Antibody Fv design against a Cryobacterium DUF1905 domain-containing protein

The target is a DUF1905 domain-containing protein from an unclassified Cryobacterium: MPRFTTNLLQNGNNVGIVIPDAVVAELGGGDAVEVTIVRDDEPREVEVPPTLALALAEDSDATAAWNRLSYSRRKEYARAIADAKGDDTRARRVGKTIADLRGVS

The starting Fv, with each chain numbered sequentially, is: VH: EVQLQQSGVELVRAGSSVKMSCKASGYTVTLLGMNWVKQRPGQGLEWIGYNFGLLDFTTYNEKFKGKTTLTVDKSSNTAYMQLRSLTSEDSAVYFCAREFERKPETDEDYWGQGTTLTVSS VL: DIQMTQIPSSLSASLGDRVSISCRASQDVKYDLNWYQQKPDGTIKLLIYFGDFLLSGVPSRFSGSGSGTDYSLTISNLEQEDIATYFCQQDDDSPATFGGGTKLEIK

Predicted starting complex, target first:
Amino acid sequence: MPRFTTNLLQNGNNVGIVIPDAVVAELGGGDAVEVTIVRDDEPREVEVPPTLALALAEDSDATAAWNRLSYSRRKEYARAIADAKGDDTRARRVGKTIADLRGVS
Amino acid sequence: EVQLQQSGVELVRAGSSVKMSCKASGYTVTLLGMNWVKQRPGQGLEWIGYNFGLLDFTTYNEKFKGKTTLTVDKSSNTAYMQLRSLTSEDSAVYFCAREFERKPETDEDYWGQGTTLTVSS
Amino acid sequence: DIQMTQIPSSLSASLGDRVSISCRASQDVKYDLNWYQQKPDGTIKLLIYFGDFLLSGVPSRFSGSGSGTDYSLTISNLEQEDIATYFCQQDDDSPATFGGGTKLEIK
């Protein structure tokens, strides 16, 4: 049974979800499927990587955008920064994160 | 309106140094990272390095360590690249390019127009 | 460093054609793959980021696809303005690296 977490998307008067390609491939074609959707209500804090925390402290617009992100989006950014193999890659990922945050603010 | 205006054509002798500028307008140069890219005539693009002034970070492609220095001056809102010990292999067009910023109506990227460097013997 | 192999190095096609350009990385770049266009006058702009997201204002006849190590840029219904050199670039791991470029000409 495939399982994934995603955000609800609004497109005009319609609301939906995007099903990952891997899940589509696992289900195969043809027949109707049963879908169970459960709100992910668990309040969670994301440990902000130190380098990102420094950048956010210097950029109030980026900080405001960061605080408006869903838990899953904050977790994705934080994981990508934490998983960087070296300081150069980490700095680049922080820079891209800040640019994304400023672009949506 | 965001713009990156690069300094003009440079004709310099081998063995000397040159410092190029990339003046930002429409945003504060330290808030977003700046990439530098080299293109030799008729050839592809090479990433030189990256400076993120907000964090005082500079990263270099290993190929360009020792050859280049990337800096930013917040008071003049300008990014700089210095090349030292110039040889004919350094003759190229050099671009500055700001970190891409996603926006709902316009996803915009900004590249400078390029600085042409010619190194003579 | 991640090596980027871009094929073909040059490409000649007719107006209205559909063409594809291949970009292969020496390791998984996790969709952090961009496509750039350099016009004959030397100006460079980003077309596609993160594998398949088009920038605003880029014609929908441009599309990106791929995953892992293998990515493609497809241009449908070629127009005269598409004469350019196209570069892929990974930005997953420092240093960022470019493919060798594909020069597109219209016959």

All structures and outcomes here are computed predictions, and none has been measured.

The first variant is L:K30Q + L:D91E (H: and L: mark the binder's heavy and light chains; target residues have no prefix). Predicted binding is sharply reduced. L:K30 sits near the like-charged R93, while L:D91 forms salt bridges with R92 and K96 and a backbone hydrogen bond to K96. The variant cannot be placed reliably on the target. Removing a repulsion seems unlikely to hurt, so the longer glutamate is the likelier cause, though neither swap is tested alone. The start remains the working design.

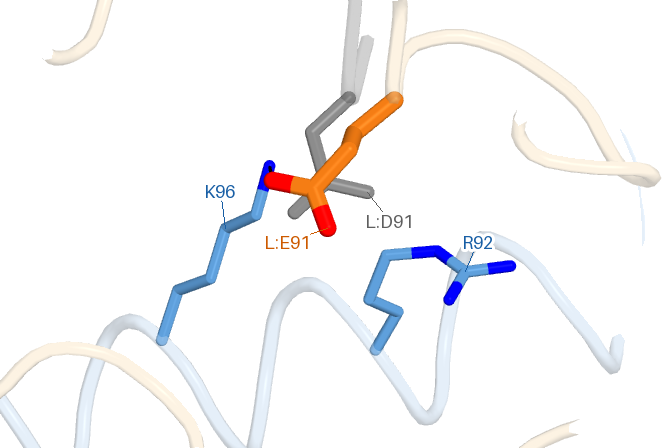
L:D91E beside R92 and K96, with the old side chain gray, the new one orange and target residues blue. The close-ups each come from a single predicted structure, whose polar contacts are dashed; the description keeps to bonds found in a majority of the models.

H:E101Q is predicted to be advantageous. The glutamate touches R102 and G103 and forms a salt bridge with R102. Glutamine gives up R102, stays against G103 and hydrogen bonds to the backbone of A99, which suggests that an amide able to donate a hydrogen bond suits this spot better than a charge. Although H:L32 also loses R102 and H:L55 loses V94, this becomes the working design.

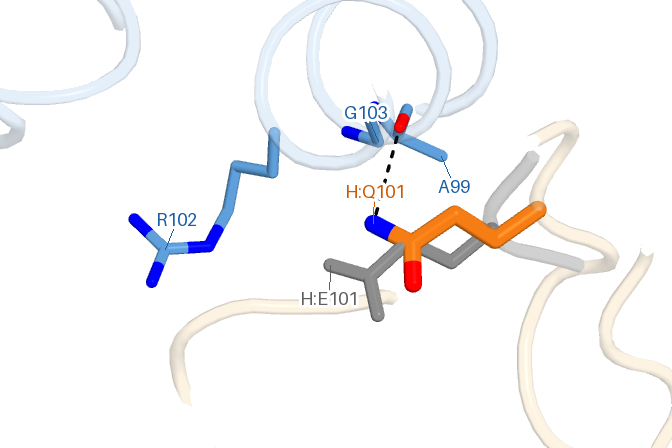
H:E101Q with target residues A99, R102 and G103.

With H:P104L + L:D32Q, predicted affinity is much lower. The proline only grazes G103, and the leucine just reaches Q10. L:D32 trades its salt bridge with K96 for a faint contact. H:E99 also loses its salt bridge with R92 and L:S94 leaves D88, despite new contacts elsewhere with R92 and L9. Weaker charge pairing may contribute, but so may a loop freed from its proline.

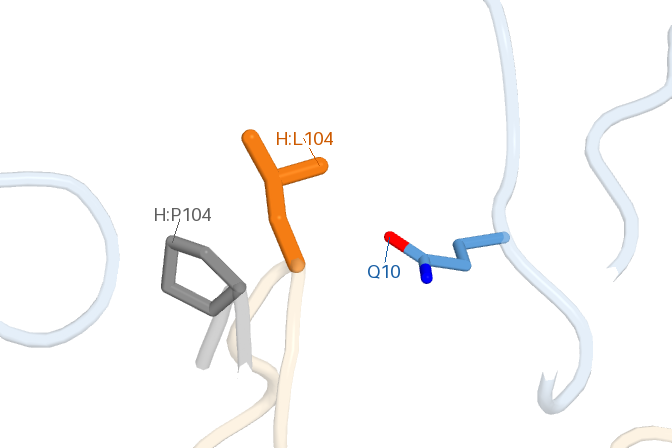
H:P104L near target Q10, with the old binder laid onto the new pose.

H:F52Q + H:T59H is predicted to be severely damaging. In the working design, H:F52 lies against G95 and I98, and H:T59 hydrogen bonds to D88. No dependable complex emerges for the variant. A polar amide may be a poor cover for that nonpolar stretch of helix, and histidine may not fit beside D88.

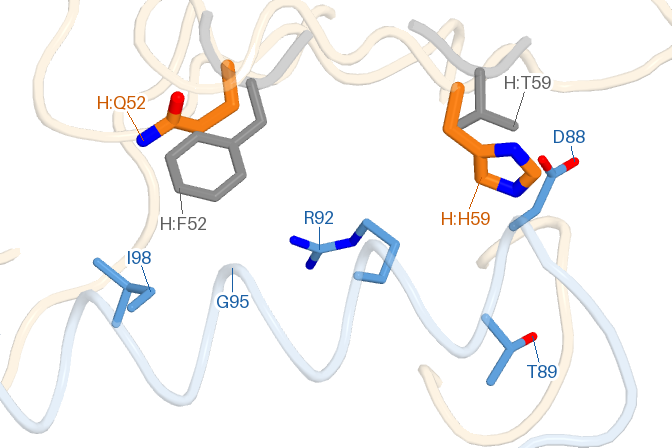
H:F52Q + H:T59H laid onto the earlier pose, with target D88, T89, R92, G95 and I98.

For H:R102A + L:D32S, predicted binding is greatly reduced. The swaps remove the side chains that form salt bridges with D100 and K96, respectively, and the binder's placement becomes uncertain. Alanine also removes a positive charge near R73, but any relief is apparently too small to compensate.

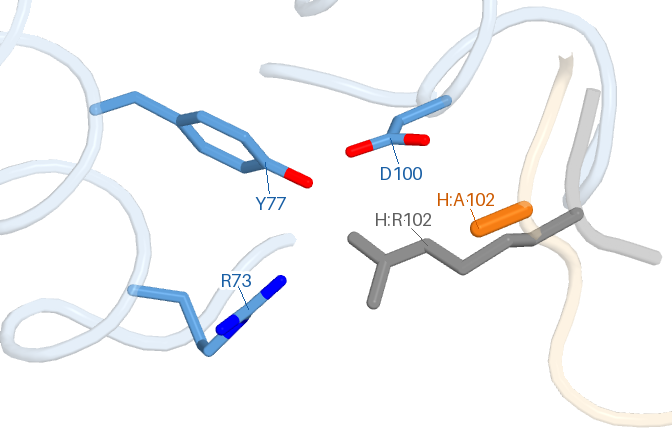
H:R102A laid onto the earlier pose, with target R73, Y77 and D100.

H:L31F + L:S94T gives higher predicted affinity. H:F31 rests against target R102, as the leucine does. L:T94 retains the serine's contact with D88 and backbone hydrogen bond to T89, and adds hydrogen bonds to T89 and R92. Elsewhere H:W47 meets R92, H:L55 meets T51 and H:F57 meets D88, while H:E99 loses its salt bridge with R92. The branched threonine may hold its hydroxyl in a better orientation, although the credit cannot be divided. Both swaps join the working design.

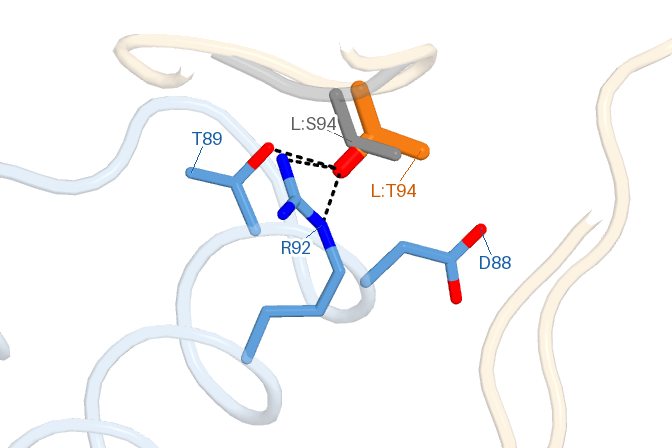
L:S94T with target residues D88, T89 and R92.

Predicted binding is improved by H:G53P + L:D92Y. Neither glycine nor proline makes steady contact with the target. The tyrosine keeps the backbone hydrogen bond to R93 but gives up the aspartate's salt bridge. H:F31 now reaches D59 and H:L54 reaches I98, while H:L55 leaves T51. Proline may stiffen CDR-H2 in a useful shape, but the contacts at the swapped positions do not explain the gain. Both swaps are carried forward.

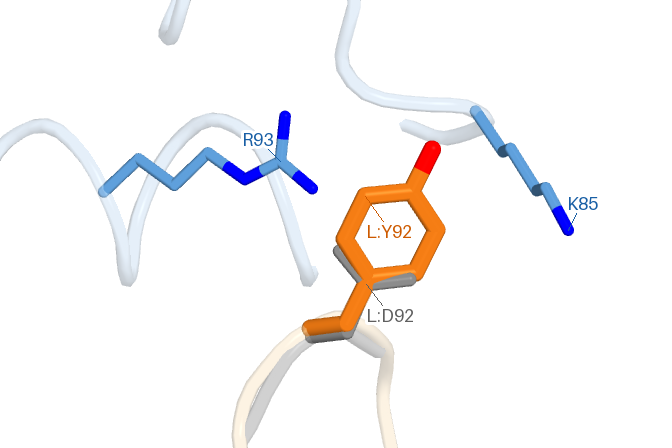
L:D92Y with target residues K85 and R93.

The pair H:F52Y + L:A96L is predicted to be highly damaging. H:F52 covers V94, G95 and I98, whereas the tyrosine touches A55 and I98 in a shifted pose. H:L54 loses A55 and I98, and H:W47 loses R92. Both L:A96 and its replacement only brush R92. The added hydroxyl may fit poorly against the helix, though the bulkier leucine could also move the binder.

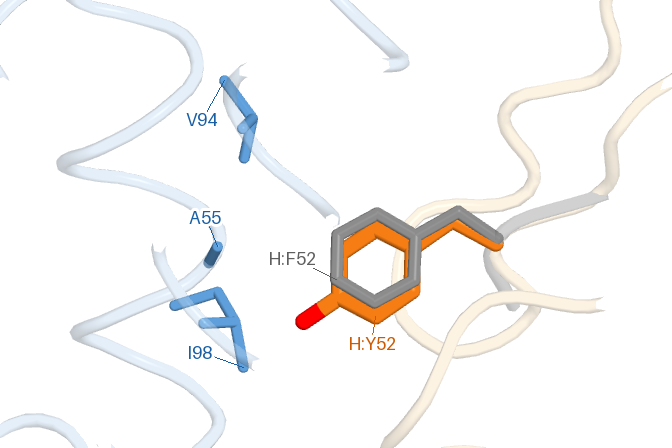
H:F52Y with target A55, V94 and I98, the old binder laid onto the new pose.

With H:R102N + L:Y92W, predicted affinity is lower. The asparagine lies against K96 and lacks the arginine's salt bridge with D100. Tryptophan keeps the backbone hydrogen bond to R93 and adds packing against A80 and R93. Meanwhile H:Q101 loses its hold on A99 and G103, and H:L54 leaves I98. A loosened CDR-H3 plausibly outweighs the new light-chain contacts.

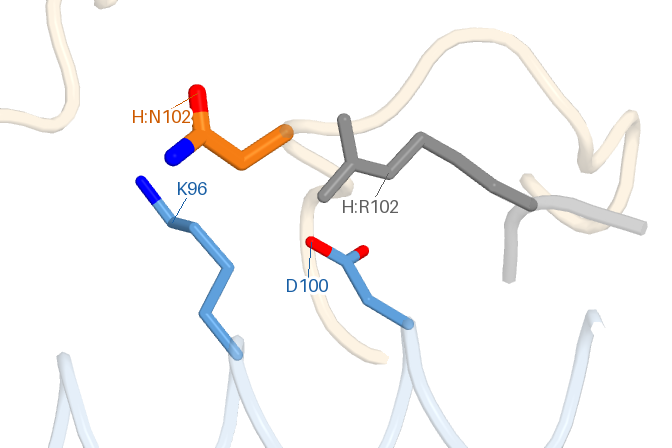
H:R102N with target K96 and D100, the old binder laid onto the new pose.

H:K103H is predicted to be tolerated, with no clear gain or loss. The side chain's contact moves from G103 to V104. H:R102 sits more closely against D100 and away from R73, while H:Q101 trades packing at G103 for A99. These adjustments appear to balance, and the working design keeps its lysine.

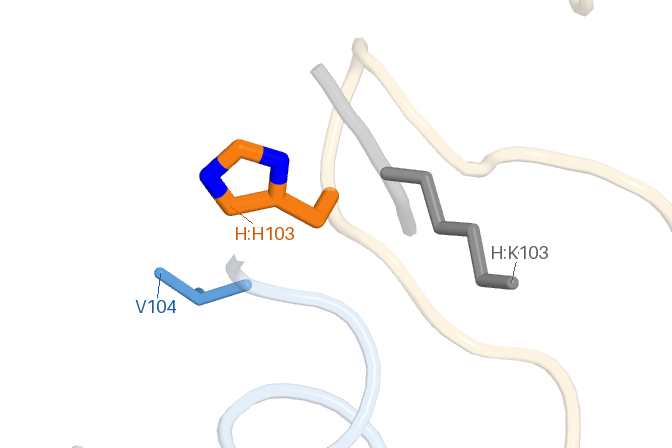
H:K103H beside target V104, with the old binder laid onto the new pose.

L:Y92V leaves predicted binding essentially unchanged. The backbone hydrogen bond to R93 survives, which suggests that the ring is dispensable. L:D32 loses its salt bridge with K96, and L:D91 loses its packing and backbone hydrogen bond there, so not every contact with that lysine seems essential. The swap is not adopted.

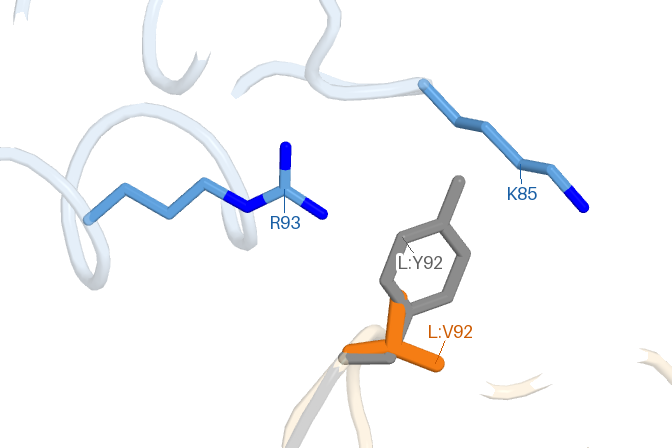
L:Y92V with target residues K85 and R93.

L:D93L + L:T94N is predicted to be damaging. L:D93 makes a hydrogen bond to T89 and a backbone hydrogen bond to R92, whereas leucine merely skims T89 and R93. Asparagine preserves most of the threonine's contacts but loses its side-chain hydrogen bond to T89. Both swaps thin the polar network around T89, which probably accounts for the decline.

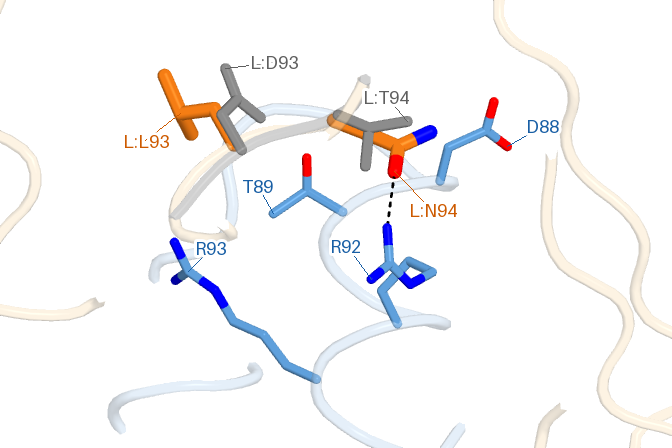
L:D93L + L:T94N with target D88, T89, R92 and R93, the old binder laid onto the new pose.

For L:Y92F, predicted affinity is about the same. The backbone hydrogen bond to R93 again persists, and L:Y31 picks up a contact with N11. The hydroxyl of L:Y92 seems to contribute little, and the working design stays as it is.

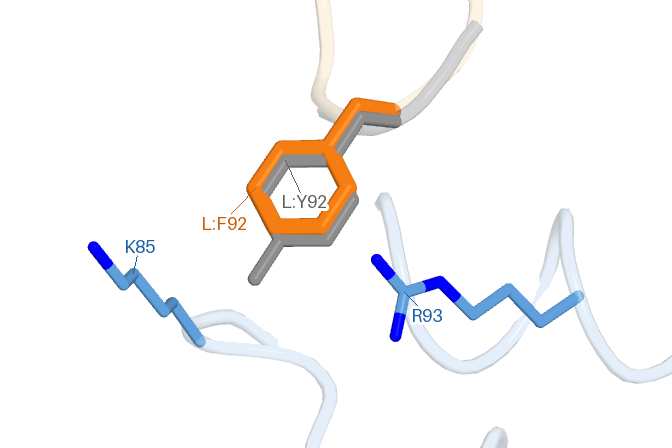
L:Y92F with target residues K85 and R93.

After L:D93W + L:T94Y, predicted binding is strongly reduced. The smaller polar residues hydrogen bond to T89 and R92, with L:T94 also against D88. With two large rings in their place, the binder has no trustworthy position on the target. Crowding and lost hydrogen bonds are both plausible causes.

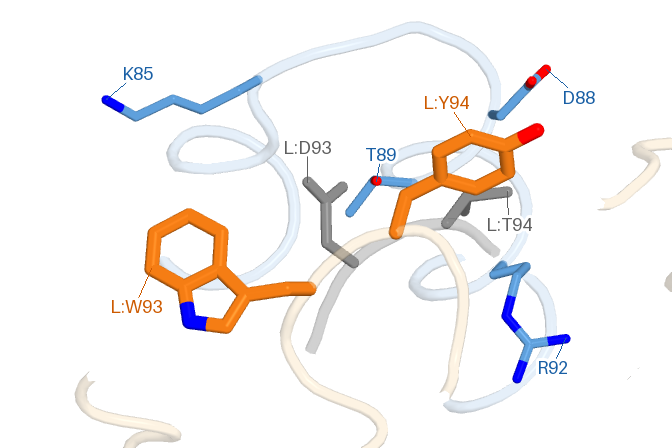
L:D93W + L:T94Y with target residues K85, D88, T89 and R92.

The single swap H:E99N gives much lower predicted affinity. The glutamate lies along G95, K96 and A99. Asparagine replaces that packing with a hydrogen bond to the G95 backbone, and H:L54 loses I98. The salt bridge from H:E99 to R92 is already absent in the working design, so the cost may lie in shorter reach, or in losing a negative charge near a basic surface.

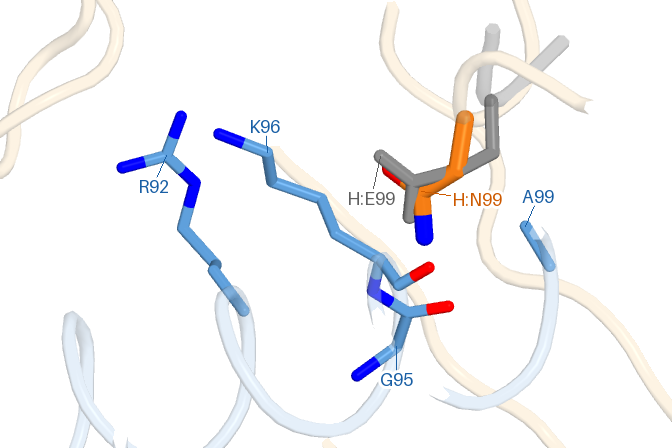
H:E99N with target residues R92, G95, K96 and A99.

H:L54H + H:P104S is predicted to be very damaging. H:L54 nestles among A55, E58, D59 and I98, while H:P104 has only glancing contact with G103 and V104. The modelled complex is too uncertain to show new contacts. Histidine may fit the leucine's site poorly, but both variants that replace H:P104 fare badly, so loop shape may matter too.

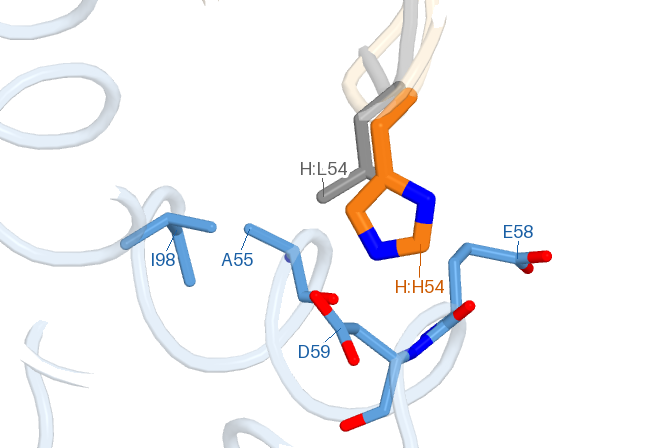
H:L54H laid onto the earlier pose, with target A55, E58, D59 and I98.

The best design overall carries H:L31F + H:G53P + H:E101Q + L:D92Y + L:S94T, with a confidently modelled interface and much higher predicted affinity than the start: VH: EVQLQQSGVELVRAGSSVKMSCKASGYTVTFLGMNWVKQRPGQGLEWIGYNFPLLDFTTYNEKFKGKTTLTVDKSSNTAYMQLRSLTSEDSAVYFCAREFQRKPETDEDYWGQGTTLTVSS VL: DIQMTQIPSSLSASLGDRVSISCRASQDVKYDLNWYQQKPDGTIKLLIYFGDFLLSGVPSRFSGSGSGTDYSLTISNLEQEDIATYFCQQDYDTPATFGGGTKLEIK

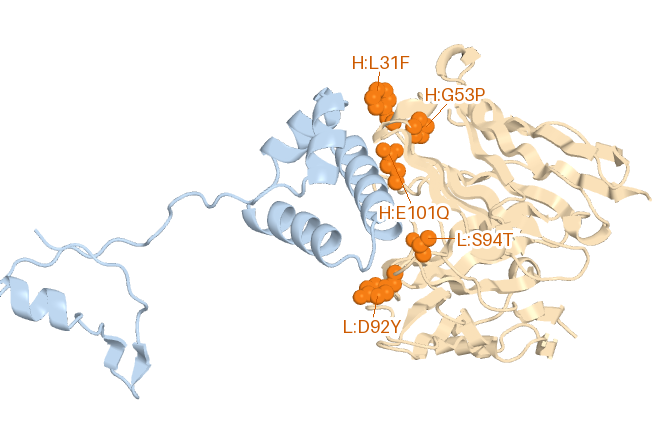
The whole final complex, with the target pale blue, the binder pale orange and side chains that differ from the start as orange spheres.

The predictions favor a binder that follows the target helix from D88 to G103, with nonpolar side chains toward the neighboring helix around A55. H:F52 covers V94, G95 and I98, H:L54 and H:L55 span the two helices, and H:W47 and H:Y50 lie against R92. H:F31 and H:P53 accompany gains, though each arrives with a second swap.

Around the basic R92 and K96, the favored residues are acidic: aspartate at L:D91 and L:D32, and glutamate at H:E99, the only one of these tested alone. Small hydrogen-bonding side chains, L:D93 and L:T94, suit T89 and R92. Farther along, H:R102 pairs with D100, and the neutral H:Q101 bonds to the A99 backbone and outperforms a salt-bridging glutamate. L:Y92 acts through a backbone bond and accepts valine or phenylalanine, while H:K103 accepts histidine.

The predictions argue against replacing H:E99 with a shorter neutral side chain, and against bulky or nonpolar residues at L:D93 and L:T94. On the evidence of paired swaps, they also disfavor more polar residues at H:F52 and H:L54, a longer acid at L:D91, removing the charge of H:R102 or L:D32, and replacing H:P104.